Q: A tyrosine sits on a strand at this site, close to two leucines and a short helix. The target is a lipoprotein with this sequence: MKTRLLSTAIAAATLLALPATAACYADYKAKQDNPLKLHYGVIELPDVACGSAQDAAPEVSRRIAADGWTLLNVLGVFDDAGLDERKASAGPYFLRY

The starting design is a minibinder of 84 residues: GKKDKKEVVNLILKLFKELKKENVDIQPSFVEFFKRKGPRVSYNAIYVVVEVFFDEIEEFGKKSGDKKILNLLKKAKKVYKKLQ

How do they fit together?

A: All structures and outcomes here are computed, not measured, with each effect judged by comparing predicted interfaces. That tyrosine is the target's Tyr40, and the binder's Val48 and Phe53 rest against it from helix 3. A binder loop pairs its backbone with the target's Leu36 and Leu38, while Phe30 and Phe33 in helix 2 meet the target helix at Ser89 and Ala88. Each step is compared with the template, meaning the best design so far.

Q: What does Asn23Gly do in the binder's loop?

A: Predicted affinity is essentially unchanged, so the template stays. Asparagine only grazes the target's Pro35 and Leu36, and glycine does the same, which suggests that this side chain contributes little.

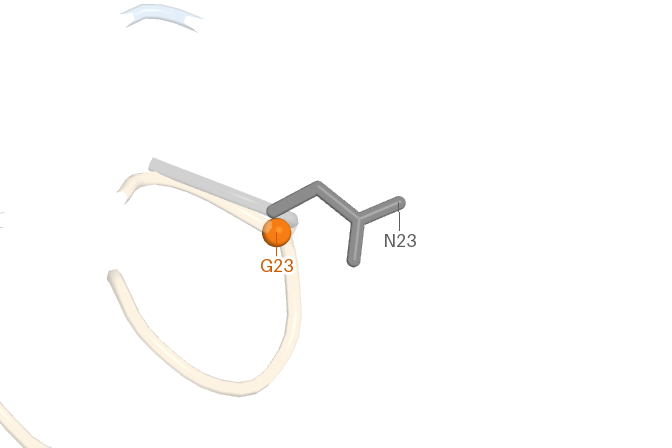
Asn23Gly, with the old side chain in gray and the new residue in orange; target residues, blue in close-ups, are too distant to appear here. Throughout, dashed lines are the polar contacts of just the one model drawn; a bond that most other predictions lack is treated as absent in the text.

Q: And Phe33Met in helix 2, together with Val52Gln in helix 3?

A: The pair scores level with the template and is not kept. Methionine takes over the contact with the target's Ala88. Glutamine, like valine, lies against the target's Lys29 and Leu75 and hydrogen-bonds to Lys29 through its backbone. The binder's Glu56 gains a salt bridge to target Lys31, and its Ile57 meets target Leu38, without net benefit.

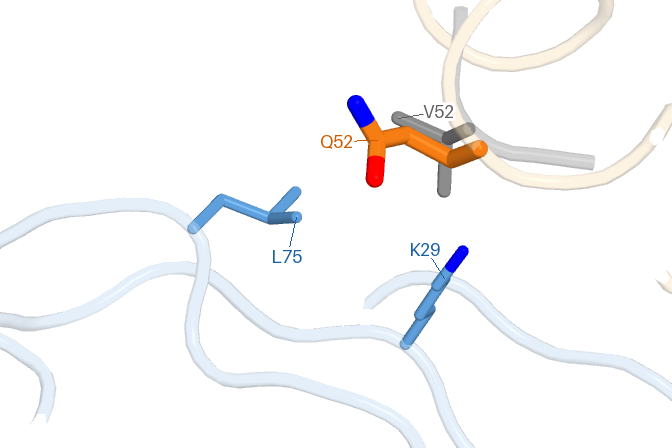
Val52Gln beside the target's Lys29 and Leu75.

Q: What about Ile57Ala in helix 3?

A: It makes no appreciable difference to predicted affinity, and the template stands. Isoleucine brushes the target's Leu38, whereas alanine has no lasting contact. So marginal a touch appears dispensable.

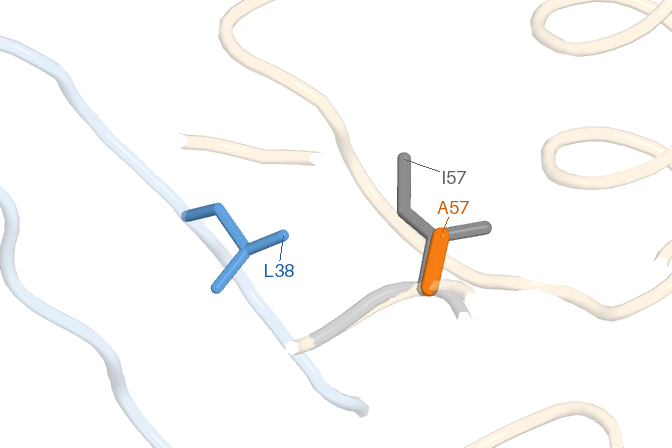
Ile57Ala near the target's Leu38.

Q: How does Asp25Pro fare in the loop?

A: The design is predicted to bind more weakly and is dropped. Aspartate makes backbone-to-backbone hydrogen bonds with the target's Leu36 and Leu38 and leans on Lys37. Proline hardly reaches those residues, and the binder's Phe60 also loses Leu36. Proline has no amide hydrogen to donate and restricts backbone shape, which probably disrupts the pairing.

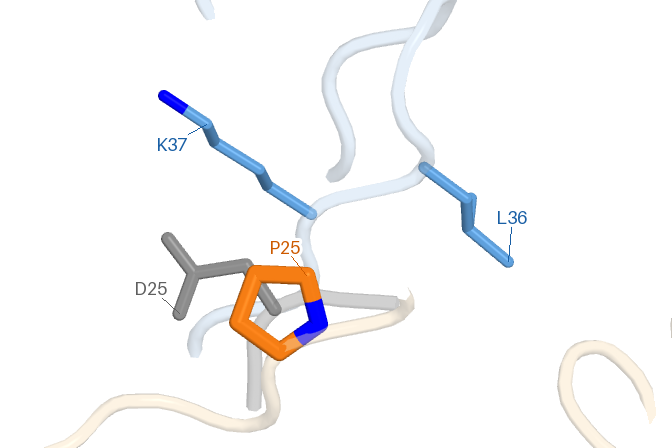
Asp25Pro with the target's Leu36 and Lys37.

Q: What comes of Val48Ile in helix 3?

A: It scores about the same, so valine remains. Isoleucine keeps the contact with the target's Tyr40 and adds Ser89. Meanwhile the binder's Asn44, Val52 and Phe53 lose their respective contacts with the target's Ser89, Leu75 and Tyr40. The extra methyl group seems merely to redistribute the packing.

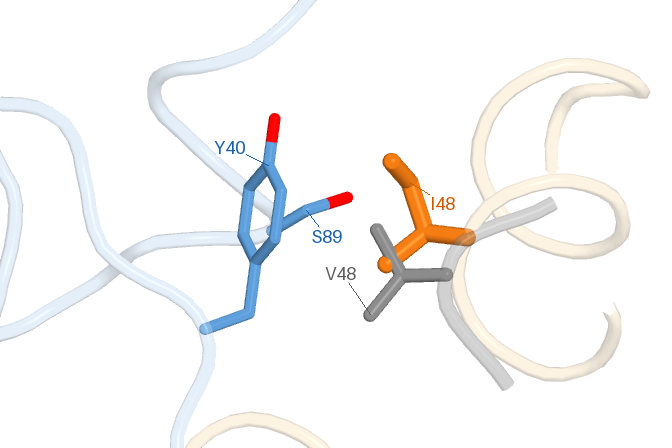
Val48Ile with the target's Tyr40 and Ser89.

Q: What happens with Asn23Arg in the loop?

A: Predicted affinity holds steady, and the template is retained. Despite its length and positive charge, arginine only skims the target's Pro35 and Leu36, as asparagine does. Neither offers it a charged partner.

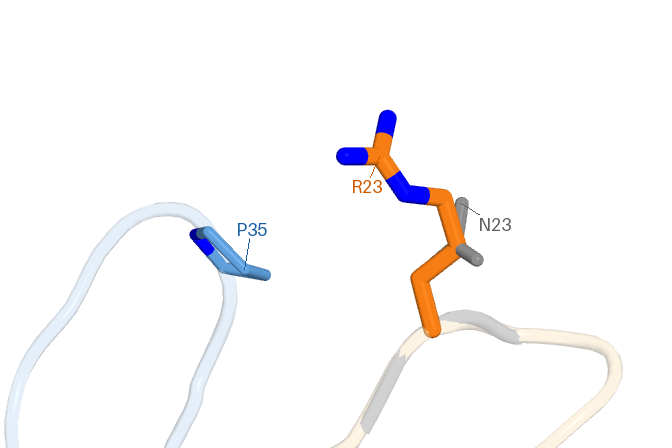
Asn23Arg near the target's Pro35.

Q: And Asp25Glu, in the same loop?

A: Predicted affinity increases, and this becomes the template. Glutamate keeps aspartate's backbone hydrogen bonds to the target's Leu36 and Leu38, along with its contact with Lys37, so the contacts do not explain the gain. A longer acidic side chain might sit more comfortably near that lysine, but this is conjecture.

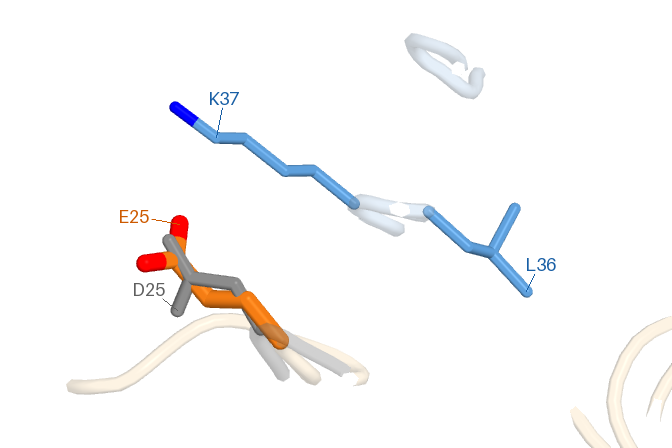
Asp25Glu with the target's Leu36 and Lys37.

Q: What do Phe33Trp and Val52Lys do together?

A: They score far below the template and are discarded. Tryptophan loses phenylalanine's contact with the target's Ala88. Lysine keeps the backbone hydrogen bond to target Lys29 and still touches Leu75, but gives up valine's packing against Lys29 and Tyr40. A new salt bridge from binder Glu25 to target Lys37 does not compensate. An oversized ring or a positive charge near Lys29 could be responsible, and this step cannot separate them.

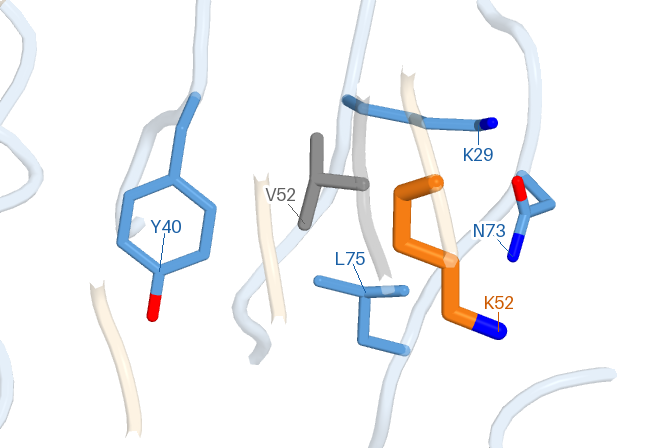
Val52Lys among the target's Lys29, Tyr40, Asn73 and Leu75.

Q: How about Gln27Tyr in the loop with Glu56Tyr in helix 3?

A: Predicted affinity decreases, and neither is kept. Glutamine's side chain hydrogen-bonds to the target backbone at Tyr40, Ser89 and Ala90. Tyrosine retains only the Ser89 bond of these, although its backbone still pairs with Leu38. At position 56, tyrosine adds the target's Lys31 and Leu36 to glutamate's contacts with Leu38 and Leu72. The binder's Asn44 and Ala45 gain contacts with the target helix, while its Ile26 loses Leu38. Extra packing may be a poor trade for the amide's hydrogen bonds, but neither substitution is tested alone.

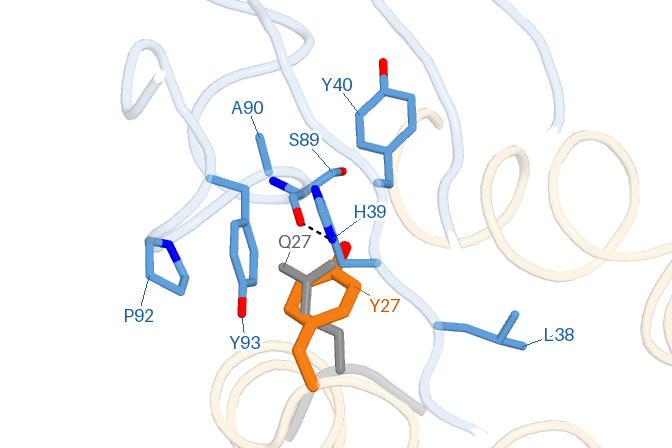
Gln27Tyr with target residues including His39, Tyr40, Ser89, Ala90 and Tyr93.

Q: What is the effect of Asn23Ile?

A: The variant is predicted to bind about as tightly as the template, which stays. Isoleucine is as loosely associated with the target's Pro35 and Leu36 as asparagine, and binder Ile26 slips off target Leu38. Tiny, charged and hydrophobic replacements thus fare alike here.

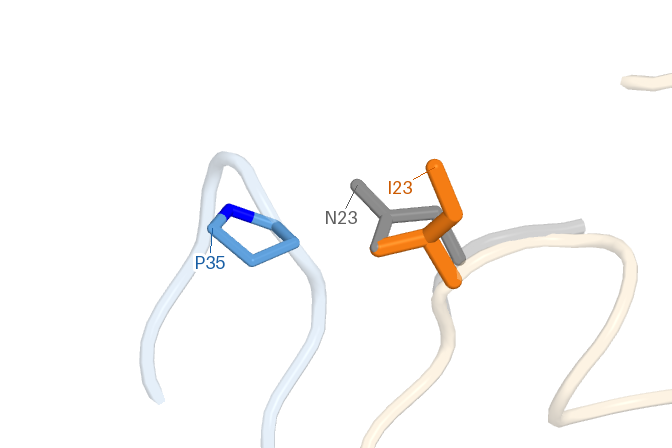
Asn23Ile near the target's Pro35.

Q: And Phe53Gly in helix 3?

A: That scores below the template, so phenylalanine stays. Its ring lies against the target's Leu38 and His39, whereas glycine only grazes Lys29. Other contacts shift: binder Val52 loses its backbone hydrogen bond to Lys29, for example, while binder Glu56 gains a salt bridge to target Lys31. Removing the ring likely leaves a gap over the strand, and glycine may also loosen the helix.

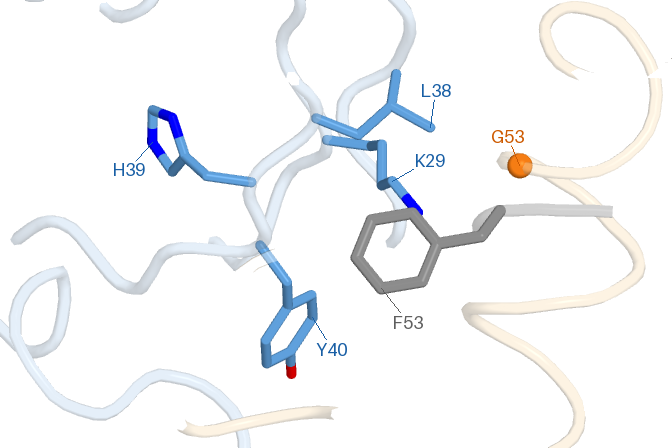
Phe53Gly with the target's Lys29, Leu38, His39 and Tyr40.

Q: What does Val52Gln do by itself?

A: It is predicted to bind more weakly and is set aside. Glutamine preserves the contacts with the target's Lys29 and Leu75 but loses Tyr40, which valine touches in this template. Binder Asn44 loses its hydrogen bond to target Ser89, and Glu56 again gains the Lys31 salt bridge. A compact hydrophobic residue may fit better, though the cost seems to depend on context, since the same substitution is neutral alongside Phe33Met in the starting design.

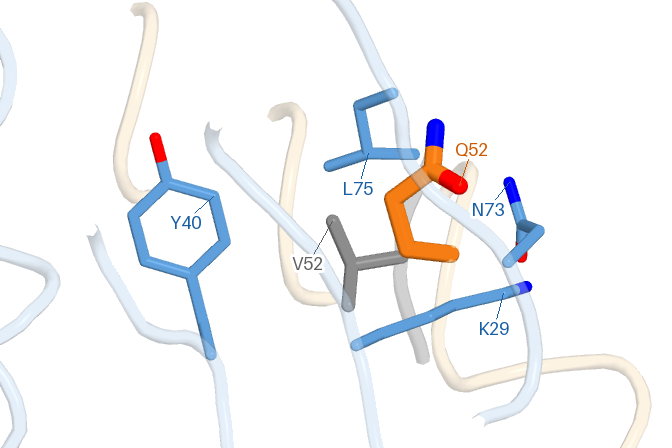
Val52Gln among the target's Lys29, Tyr40, Asn73 and Leu75.

Q: How does Tyr47Glu in helix 3 compare?

A: Predicted affinity hardly moves, leaving the template as it is. Tyrosine has just a glancing contact with the target's Leu75, and glutamate has no persistent partner. The position appears peripheral.

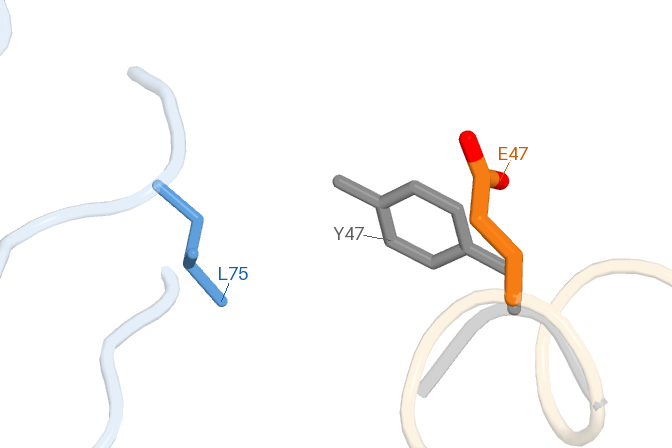
Tyr47Glu near the target's Leu75.

Q: What about Asn44Phe, a turn earlier in that helix?

A: This design is predicted to bind more tightly and becomes the template. Asparagine offers a hydrogen bond to the target's Ser89, while phenylalanine nestles among Tyr40, Glu85, Arg86 and Ser89. Binder Glu56 also gains a salt bridge to target Lys29. The ring probably fills space between the target's strand and helix, where even charged side chains offer nonpolar stems to lie against.

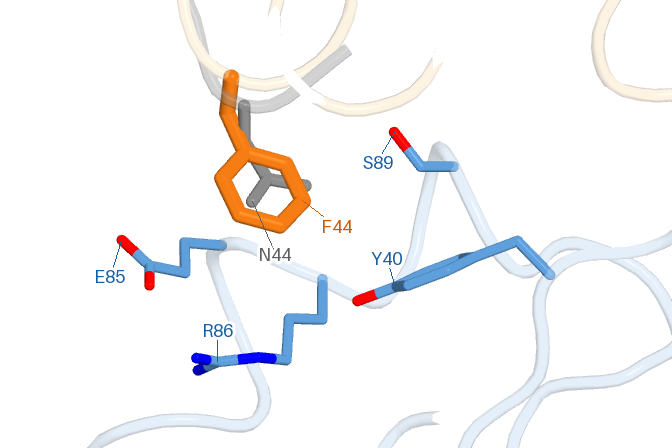
Asn44Phe among the target's Tyr40, Glu85, Arg86 and Ser89.

Q: And Val48Tyr, on the same face of the helix?

A: Predicted affinity decreases sharply, so valine is kept. Tyrosine still touches the target's Tyr40 and adds a hydrogen bond to Arg86, but the binder's Phe44 loses its own contact with Tyr40. Since isoleucine is tolerated in the starting design, the likely problem is a much larger side chain competing with Phe44 for room.

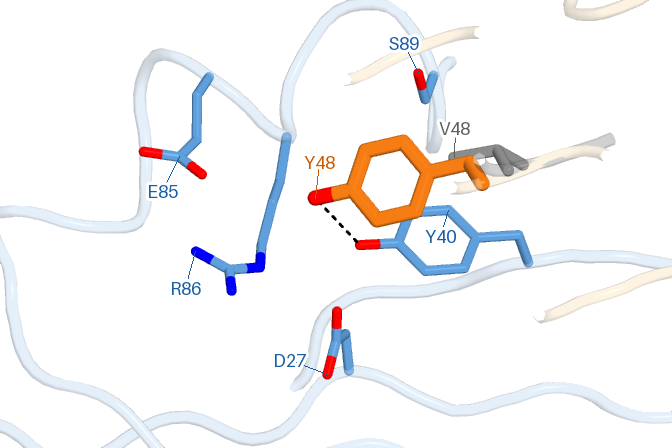
Val48Tyr with the target's Asp27, Tyr40, Glu85, Arg86 and Ser89.

Q: What follows from Phe33Tyr in helix 2 plus Phe60Trp in helix 3?

A: They score on a par with the template and are not carried forward. Each new ring keeps the old one's target partner, Ala88 for position 33 and Leu36 for position 60. Binder Asn23 gains target Pro35, while binder Val52 loses target Tyr40. These aromatic exchanges seem to preserve the overall fit.

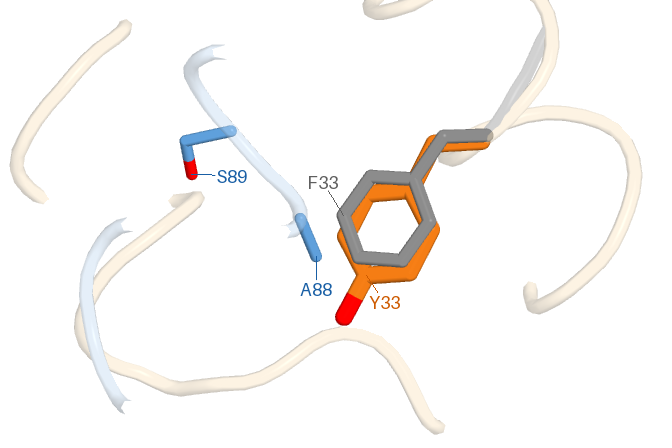
Phe33Tyr beside the target's Ala88 and Ser89.

Q: What about Phe30Leu and Phe33Leu, both in helix 2?

A: Predicted affinity increases greatly, and both enter the template. The leucines touch the same target residues as the rings, Ser89 and Ala88 respectively. Binder Asn23 gains target Pro35, while Val52 loses target Tyr40 and Glu56 loses its salt bridge to target Lys29. These contacts do not account for so large a gain. Smaller side chains may let the two helices settle together better, but neither leucine can be credited alone.

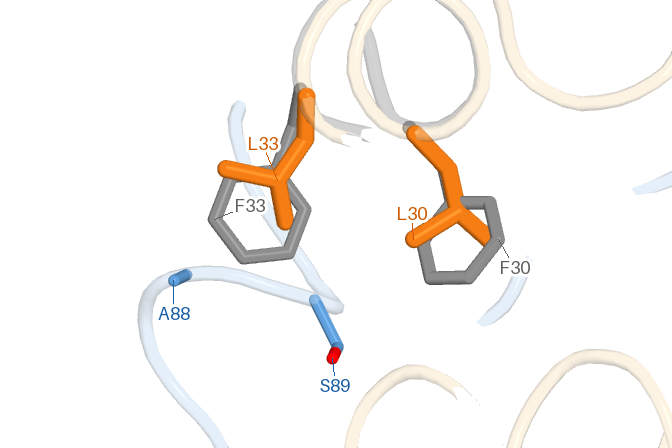
Phe30Leu and Phe33Leu beside the target's Ala88 and Ser89.

Q: What does Phe54Gly do in helix 3?

A: It scores above the template and is adopted. Neither residue has a sustained contact with the target, but the binder's Glu56 now lies against target Lys29 and regains that salt bridge. The effect is presumably indirect, perhaps through a small adjustment of helix 3.

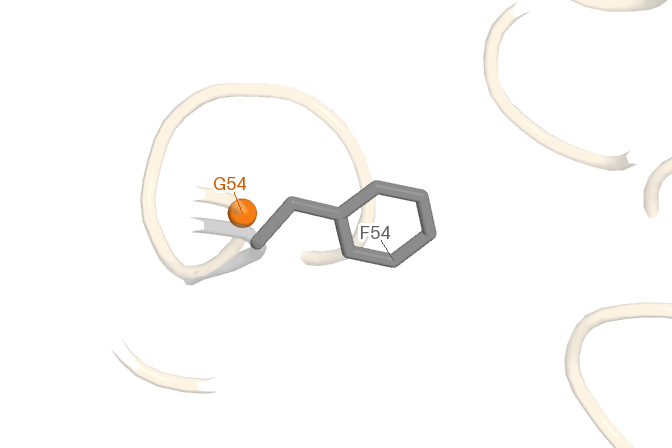
Phe54Gly, with no target residue near enough to be shown.

Q: Which design comes out best overall?

A: The one carrying Asp25Glu, Phe30Leu, Phe33Leu, Asn44Phe and Phe54Gly. It is predicted to bind far more tightly than the start, and its interface is modelled with confidence. Its sequence is: GKKDKKEVVNLILKLFKELKKENVEIQPSLVELFKRKGPRVSYFAIYVVVEVFGDEIEEFGKKSGDKKILNLLKKAKKVYKKLQ

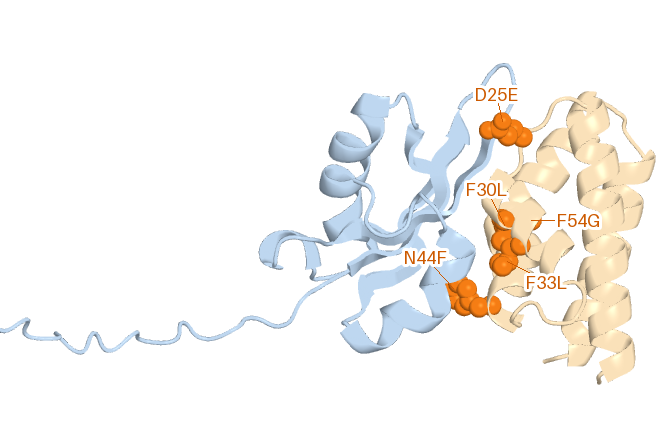
The whole final complex, with the target in pale blue, the binder in pale orange and side chains that differ from the start as orange spheres.

Q: So what does this target want from a binder?

A: The predictions favor a loop that pairs its backbone with the target's Leu36 and Leu38, with glutamate preferred at binder position 25. Beside it, the binder's Gln27 supplies an amide that links the target backbone at Tyr40 to that at Ser89 and Ala90.

Around the target's Tyr40, they favor hydrophobic side chains of the appropriate size: phenylalanine at binder positions 44 and 53, a small branched residue at 48 and valine at 52. A pair of leucines at 30 and 33 suits the target helix. Further along the binder, Glu56 pairs with target Lys29, and an aromatic residue at 60 covers target Leu36. Glycine at 54 seems to help indirectly, while positions 23, 47 and 57 are indifferent to the replacements tried.

The predictions disfavor proline at 25, tyrosine at 48, loss of the ring at 53 and, in at least one setting, glutamine at 52. They also count against Phe33Trp combined with Val52Lys, and Gln27Tyr combined with Glu56Tyr. Added bulk appears to pay where there is space to fill, and to cost where it displaces a neighbor.